An arginine in a surface loop of the target, a phosphatase from Gammaproteobacteria, offers a binder both a positive charge and a long aliphatic stem to pack against. All structures and binding effects described here are computational estimates that only experiment could confirm.

Target sequence: MIRKFSIAITLAILCLSATACGNGGAVNSEAALASGTKNIANPTENIFTSGQPSREEFAALAELGVKHVVNLRPQPEQDWDEAAYVSSLGMQYHSIPVADANDITPANAEKLKQTLQSMGSEPALVHCASGNRVGALIALQHGLESGDVDAAIAEGKRWGLTRLEPVVRNALTK

Starting binder, a 79-residue minibinder: SEEEEAERQRKLRNHMEIMKFAFGSEELMKDPDMRELKERFEAFMEDFEKNSEGGEFSEEQQKEMERLWNEFANLLFRG

Predicted structure:
């Protein structure tokens, strides 16, 4: 009893800790990046960025432990109910619509910041069509906080910023 | 109001300066639609330099700069 029972209890505790039911810790970045999701990147320990995932790619990310999806695409831009599907996979869905360049604003940058902060260390995917809008809002957030436009643009690029750089520079110029 | 007009002038100058900088980008110039927009922007700039007083946009120049900016931003957004 004592030694075998103690080993069994220890192994059960370690197994529970090791498995953690899969959703409380970091997602395996290599596996998420191998999912084939368009332009997927992993700029922080718990946050992935991408273009538009397929249904199958959402399912794969959910199985890997992603718990949140933040979508910057407005609903008219899409021909399906992503919110309903993402929720059916057990992930929480968040919408911050960015329909055109006029939506690259301090208010939307702050909203994305607050949304990501509310998730703590829980794994999240932030996406749009290509990832460009995600990078733009992140760049704007960093530039508003630091006042260092070039550093902010560089950080936005790590998150997917590409052609929207001049729009961000406009939003940071007073 | 004068405050609203001054703010509008400042925003238009900012758009103009950003576009001037961006049109020097070799990467953006790979897009033929962006090259066409650059040509239209340069024609606008030539007219602005000849016809503006005190570096301010006339009402017609304000409309044209906003049109150029909106097209520019849309091209960037689709990329």
């Amino acid at each position: 009893m004592i030694r075998k029972f103690s080993i069994a209890i220890t192994l059960a505790i370690l197994c529970l800790s090791a498995t953690a039911c899969g959703n409380g810790g970091a997602v395996n970045s290599e596996a998420a990046l191998a999912s084939g999701t368009k332009n997927i990147a992993n700029p922080t320990e718990n946050i992935f960025t991408s273009g538009q995932p397929s249904r199958e790619e959402f399912a794969a990310l959910a199985e890997l432990g992603v718990k949140h999806v933040v979508n910057l695409r407005p609903q008219p831009e899409q021909d399906w109910d992503e919110a309903a599907y993402v929720s059916s996979l057990g992930m929480q869905y968040h919408s911050i619509p960015v329909a055109d360049a006029n939506d690259i604003t301090p208010a939307n940058a702050e909203k994305l910041k607050q949304t990501l902060q509310s998730m703590g260390s829980e794994p999240a995917l932030v996406h749009c069509a290509s990832g460009n809008r995600v990078g733009a809002l992140i760049a704007l957030q960093h530039g508003l906080e630091s006042g260092d436009v070039d550093a902010a643009i560089a950080e936005g690029k790590r998150w997917g910023l590409t052609r929207l750089e001049p729009v961000v520079r406009n939003a940071l110029t007073k | 109001s004068e405050e609203e007009e001054a703010e509008r002038q400042r925003k238009l100058r900012n758009h103009m300066e950003i576009m001037k900088f961006a049109f020097g980008s070799e990467e953006l110039m790979k897009d033929p639609d962006m090259r066409e927009l650059k040509e239209r922007f340069e024609a606008f700039m030539e007219d602005f330099e000849k016809n503006s007083e005190g570096g301010e946009f006339s009402e017609e120049q304000q409309k044209e700069m906003e049109r150029l900016w909106n097209e520019f931003a849309n091209l960037l957004f689709r990329g």

That arginine, target R163, forms a salt bridge with binder D31 and a hydrogen bond with the backbone of binder L75. In the binder's fourth helix, L76 rests against target R163 and L164, while F77 lies among target V98, A99, D100, A101, R133 and L164. Binder I18, in the first helix, meets target N170. Every swap below is in the binder, and each variant is compared with the parent sequence, the best design up to that point.

L75→E with F77→Y ranks lower than the parent sequence. The variant cannot be placed reliably on the target, so the contacts offer no explanation. Both swaps make the fourth helix more polar, but their effects cannot be separated.

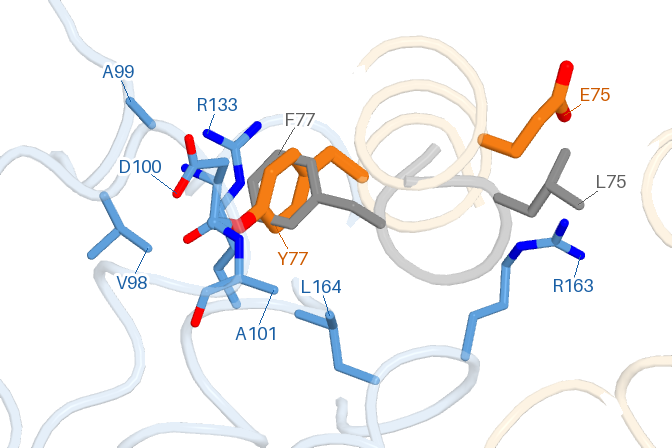
F77→Y and L75→E near target V98 to A101, R133, R163 and L164, with old side chains gray, new ones orange and target residues blue. Throughout, dashed lines are the polar contacts of just the one model drawn; the description keeps to bonds found in a majority of the models.

With F21→L and F77→M, predicted binding is much stronger. L21, in the first helix, reaches target N170, whereas F21 had no stable partner. M77 retains target D100, R133 and L164 but gives up V98, A99 and A101. Flexible aliphatic side chains may fit these surfaces better than rigid rings, though neither swap can be credited alone. Both enter the parent sequence.

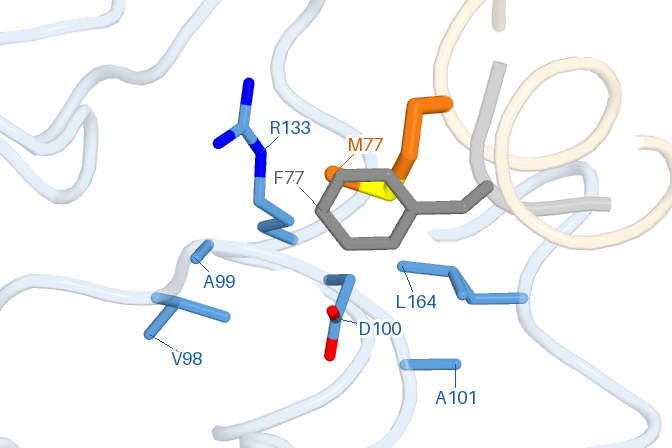
F77→M among target V98 to A101, R133 and L164.

A22→N makes the modelled interface deteriorate. Position 22 still touches target P166, but the binder shifts: I18 leaves target V167, L21 leaves N170 and L28 leaves P166. New hydrogen bonds from binder H15 and N74 do not compensate. The nonpolar proline ring probably suits a small methyl group better than an amide.

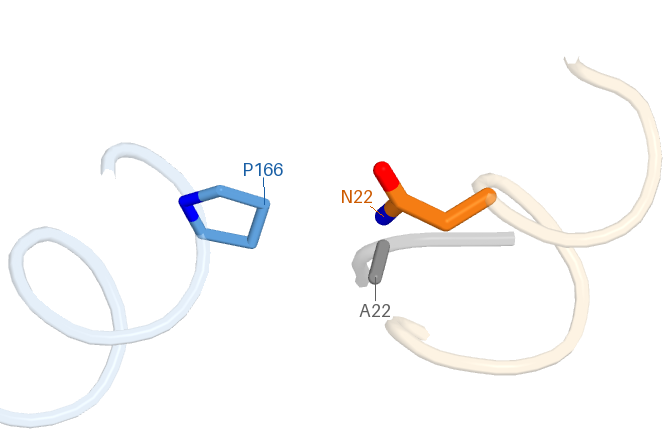
A22→N beside target P166.

The pair E17→Q and M77→Y gives far lower predicted affinity. E17 only grazed target N170 and K174, while M77 sat against D100, R133 and L164; the variant has no dependable pose. Tyrosine at 77 has now accompanied that result twice, which casts suspicion on it, although a second swap was present each time.

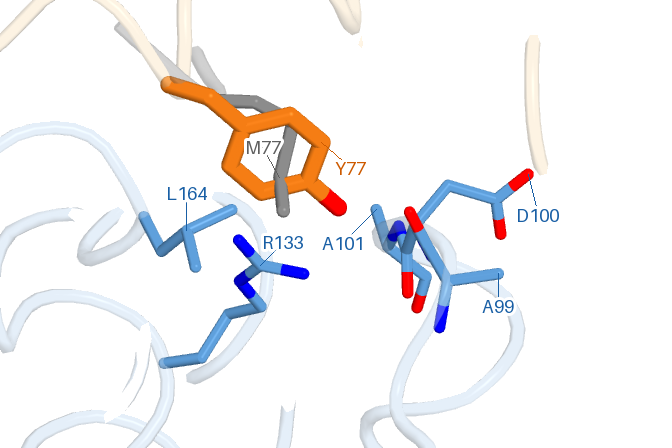
M77→Y near target A99 to A101, R133 and L164.

After W69→Q, predicted binding is weaker. The tryptophan, in the fourth helix, covered target A101, whereas glutamine just brushes D100. The binder moves, bringing H15 and I18 toward target D100 to N102 and parting N14 and I18 from target N170. The large ring may help hold the binder's orientation.

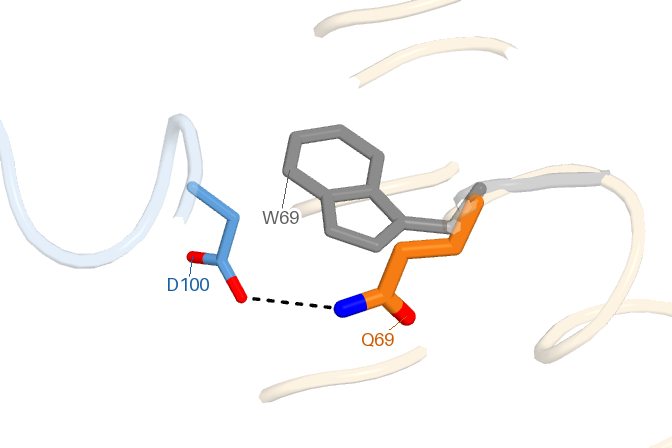
W69→Q near target D100, with the old binder superposed on the new pose.

E17→Y combined with G79→P ranks far lower. Y17 gains packing against target N170, but the terminal residue loses its backbone hydrogen bond to target S130, and the proline only skims K38 and S130. Proline restricts the backbone and lacks an amide hydrogen, which could explain the lost bond, though the tyrosine may share the cost.

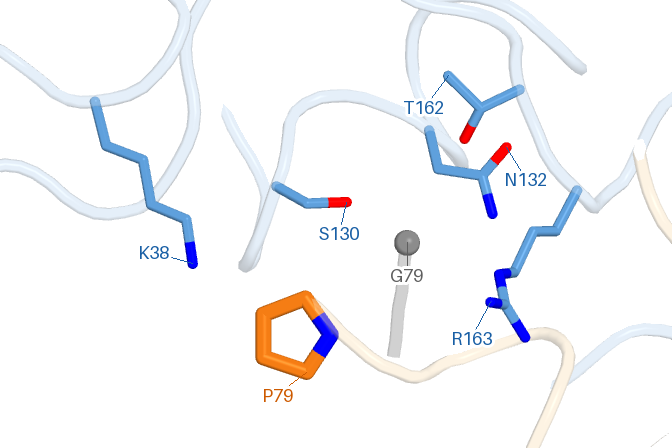
G79→P near target K38, S130, N132, T162 and R163.

The swaps L21→I and G79→W make the modelled interface deteriorate sharply. W79 preserves the backbone bond to target S130, but I21 loses leucine's contact with target N170. Branching close to the backbone may spoil the fit at 21, and the bulky terminal ring could also contribute.

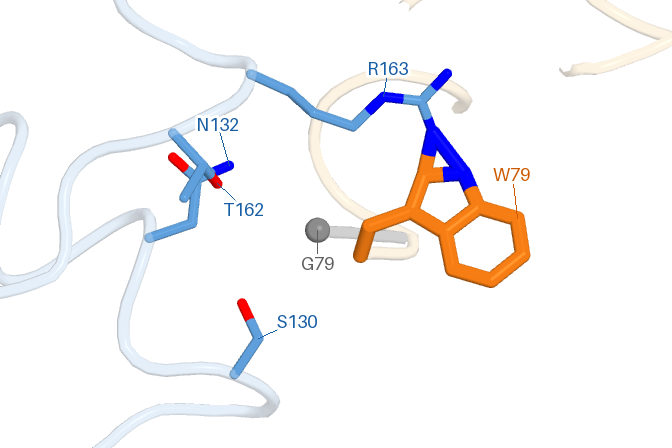
G79→W near target S130, N132, T162 and R163.

L21→R alone gives much weaker predicted binding. Arginine finds no lasting partner in place of target N170, and binder A22 and L28 both come away from target P166. Leucine therefore seems to support a wider nonpolar patch that a long, charged side chain disrupts.

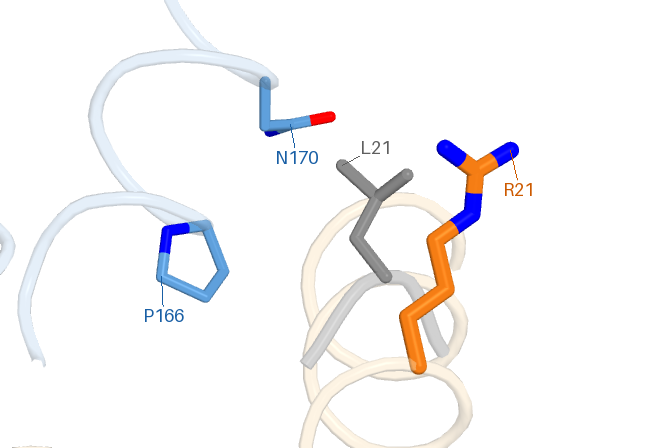
L21→R beside target P166 and N170.

For E17→D with S25→N, predicted affinity is higher. The shorter acid turns a marginal contact into a salt bridge with target K174. In the loop after the first helix, N25 lightly touches target E165, where serine had no steady contact. The charge pair is a plausible contributor, but it is not tested separately. Both swaps are carried forward.

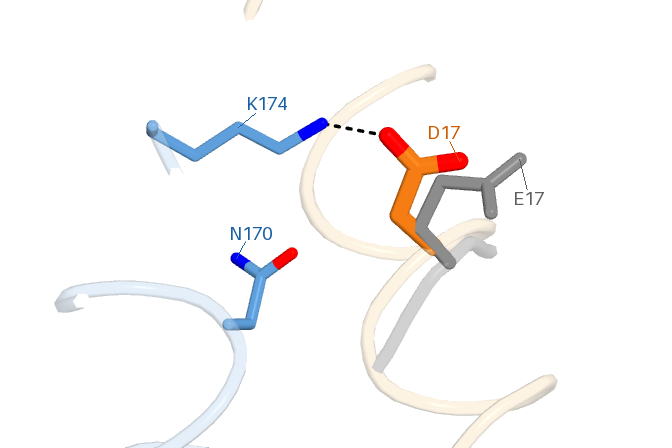
E17→D beside target N170 and K174.

D17→Y together with M77→S ranks far below the parent sequence. Y17 forfeits the salt bridge to target K174. S77 stays against target D100 and R133 and adds a hydrogen bond to the backbone of A101, yet binder H15, I18 and L21 lose their contacts with target N102, V167 and N170, respectively. One new polar bond apparently cannot offset a loosened first helix.

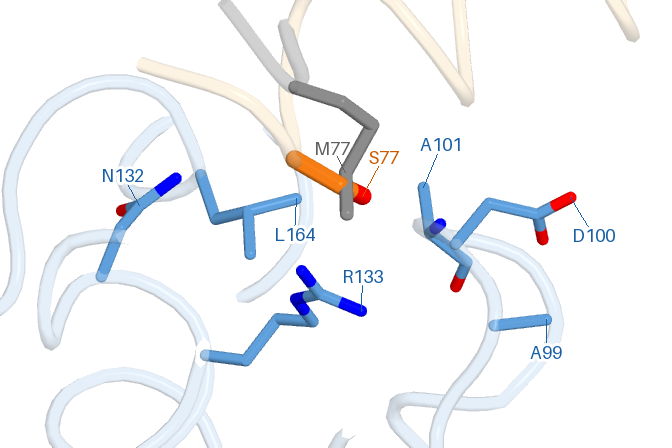
M77→S near target A99 to A101, N132, R133 and L164.

With F72→L, the modelled interface improves. Neither residue at this fourth-helix position contacts the target steadily, so the effect is probably indirect, perhaps through the packing of the binder's own helices. L21 gains target P166, and M77, which had slipped from target L164, takes that contact over from L76. The swap joins the parent sequence, in which D17 now only grazes target N170, without its salt bridge.

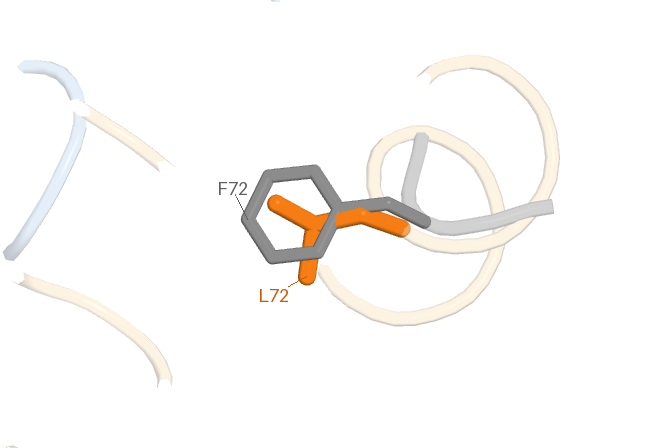
F72→L, with no target residue near enough to draw.

L21→E leaves predicted affinity far lower. Leucine lay across target P166, R169 and N170, whereas glutamate engages none of them, even the positively charged R169. The binder shifts, and I18 and A22 lose target V167 and P166. With both charges disfavored at 21, nonpolar packing appears to be what this position supplies.

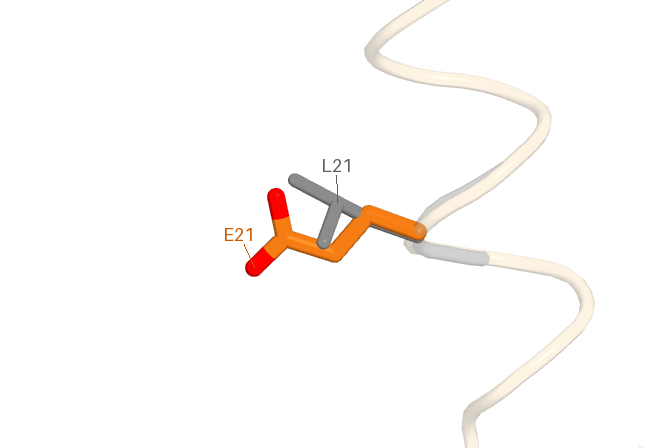
L21→E, with the old binder superposed on the new pose and no target residue near enough to draw.

When D17→Q accompanies N25→E, predicted binding is much weaker. Position 17 remains at the margin of target N170, but E25 brings a negative charge close to target E165, and binder L21 loses target P166 and R169. Repulsion may push this end of the first helix away, although the glutamine's share is unknown.

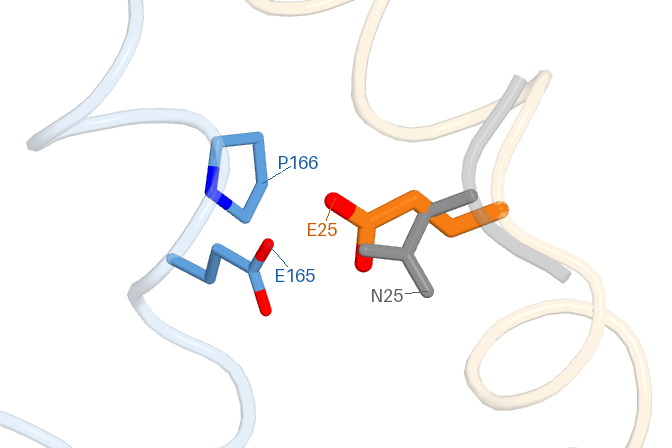
N25→E beside target E165 and P166.

The variant carrying D17→N and L75→V ranks lower. Both positions keep their contacts, a slight touch on target N170 and a backbone bond to target R163. Binder G79 regains its bond to target S130, but binder R78 comes near the like-charged R163. That repulsion, or valine's modest helix propensity, might contribute; the contacts do not settle it.

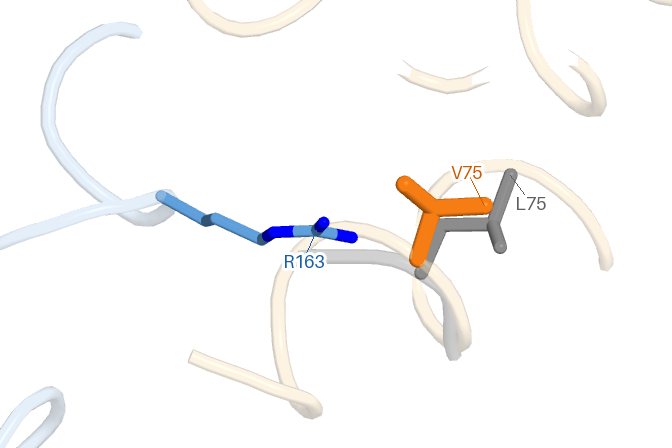
L75→V beside target R163.

D31→E with L75→F leaves predicted affinity essentially unchanged. The longer acid gives up the salt bridge with target R163, while F75 keeps the backbone bond and adds packing against that arginine. The loss and gain may cancel, or both may be small. The parent sequence is retained.

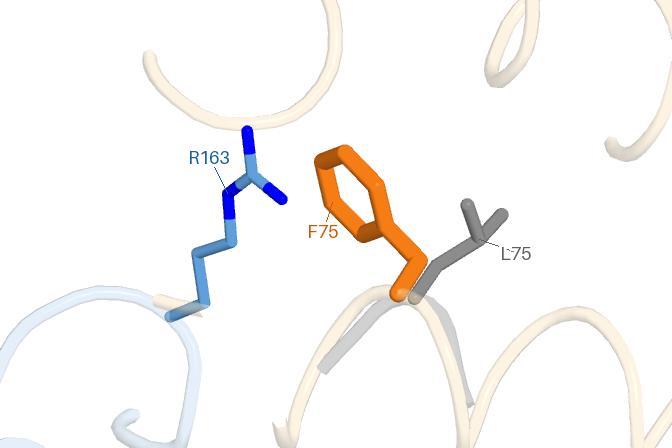
L75→F beside target R163.

Under L21→V and L76→E, the modelled interface deteriorates severely. L21 had covered target P166, R169 and N170, and L76 had leaned on target R163 while bonding through its backbone to N132. No reliable pose remains to explain the result, but removing a leucine from each contacting helix plausibly costs too much nonpolar surface.

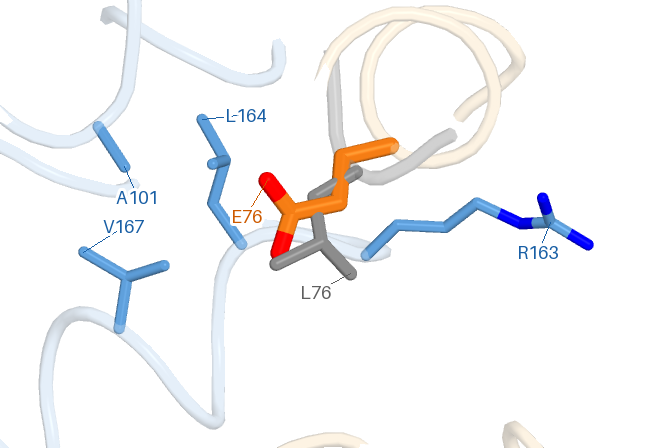
L76→E near target A101, R163, L164 and V167.

M16→Y paired with E36→K ranks much lower. These positions, in the first and third helices, have no consistent target contact before or after. The binder nevertheless shifts: H15 trades target N102 for N170, I18 leaves V167 and L21 leaves P166. A disturbance within the binder is possible, but the contacts do not identify its cause.

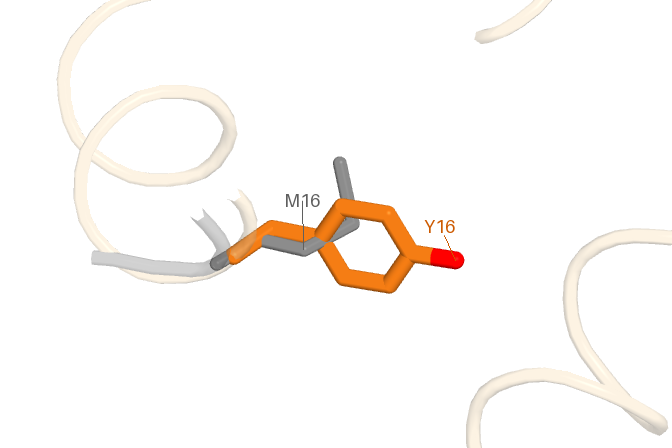
M16→Y, with the old binder superposed on the new pose and no target residue near enough to draw.

The best design overall carries E17→D, F21→L, S25→N, F72→L and F77→M. It ranks far higher than the starting binder, and its interface is predicted with confidence.

Final sequence: SEEEEAERQRKLRNHMDIMKLAFGNEELMKDPDMRELKERFEAFMEDFEKNSEGGEFSEEQQKEMERLWNELANLLMRG

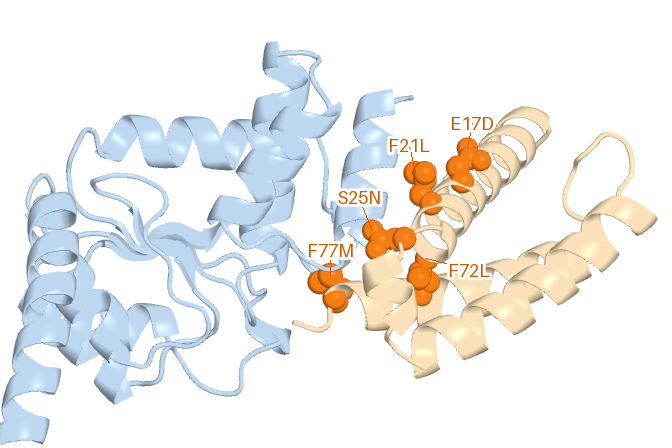
The final complex, with the target pale blue, the binder pale orange and side chains that differ from the start as orange spheres.

The predictions favor a binder that covers target P166, V167, R169 and N170 with compact nonpolar side chains: I18, a small A22, L28 and especially L21, where every replacement for leucine ranks far lower, alone or paired. Binder N14 and H15 flank this patch with hydrogen bonds to target N170 and N102. Target R163 takes an acid at binder 31, a backbone bond from 75 and packing from L76. The neighboring surface favors a large ring at binder 69 against target A101 and, on evidence from paired swaps, a flexible methionine at 77 against target D100, R133 and L164. Behind the interface, leucine is preferred to phenylalanine at 72.

The models argue against charge at binder 21, an amide at 22 and loss of the ring at 69. More tentatively, they discourage an acid at 25 near target E165 or at 76, tyrosine at 17 or 77, and replacement of the terminal glycine. New hydrogen bonds are not predicted to repay lost packing along the first helix.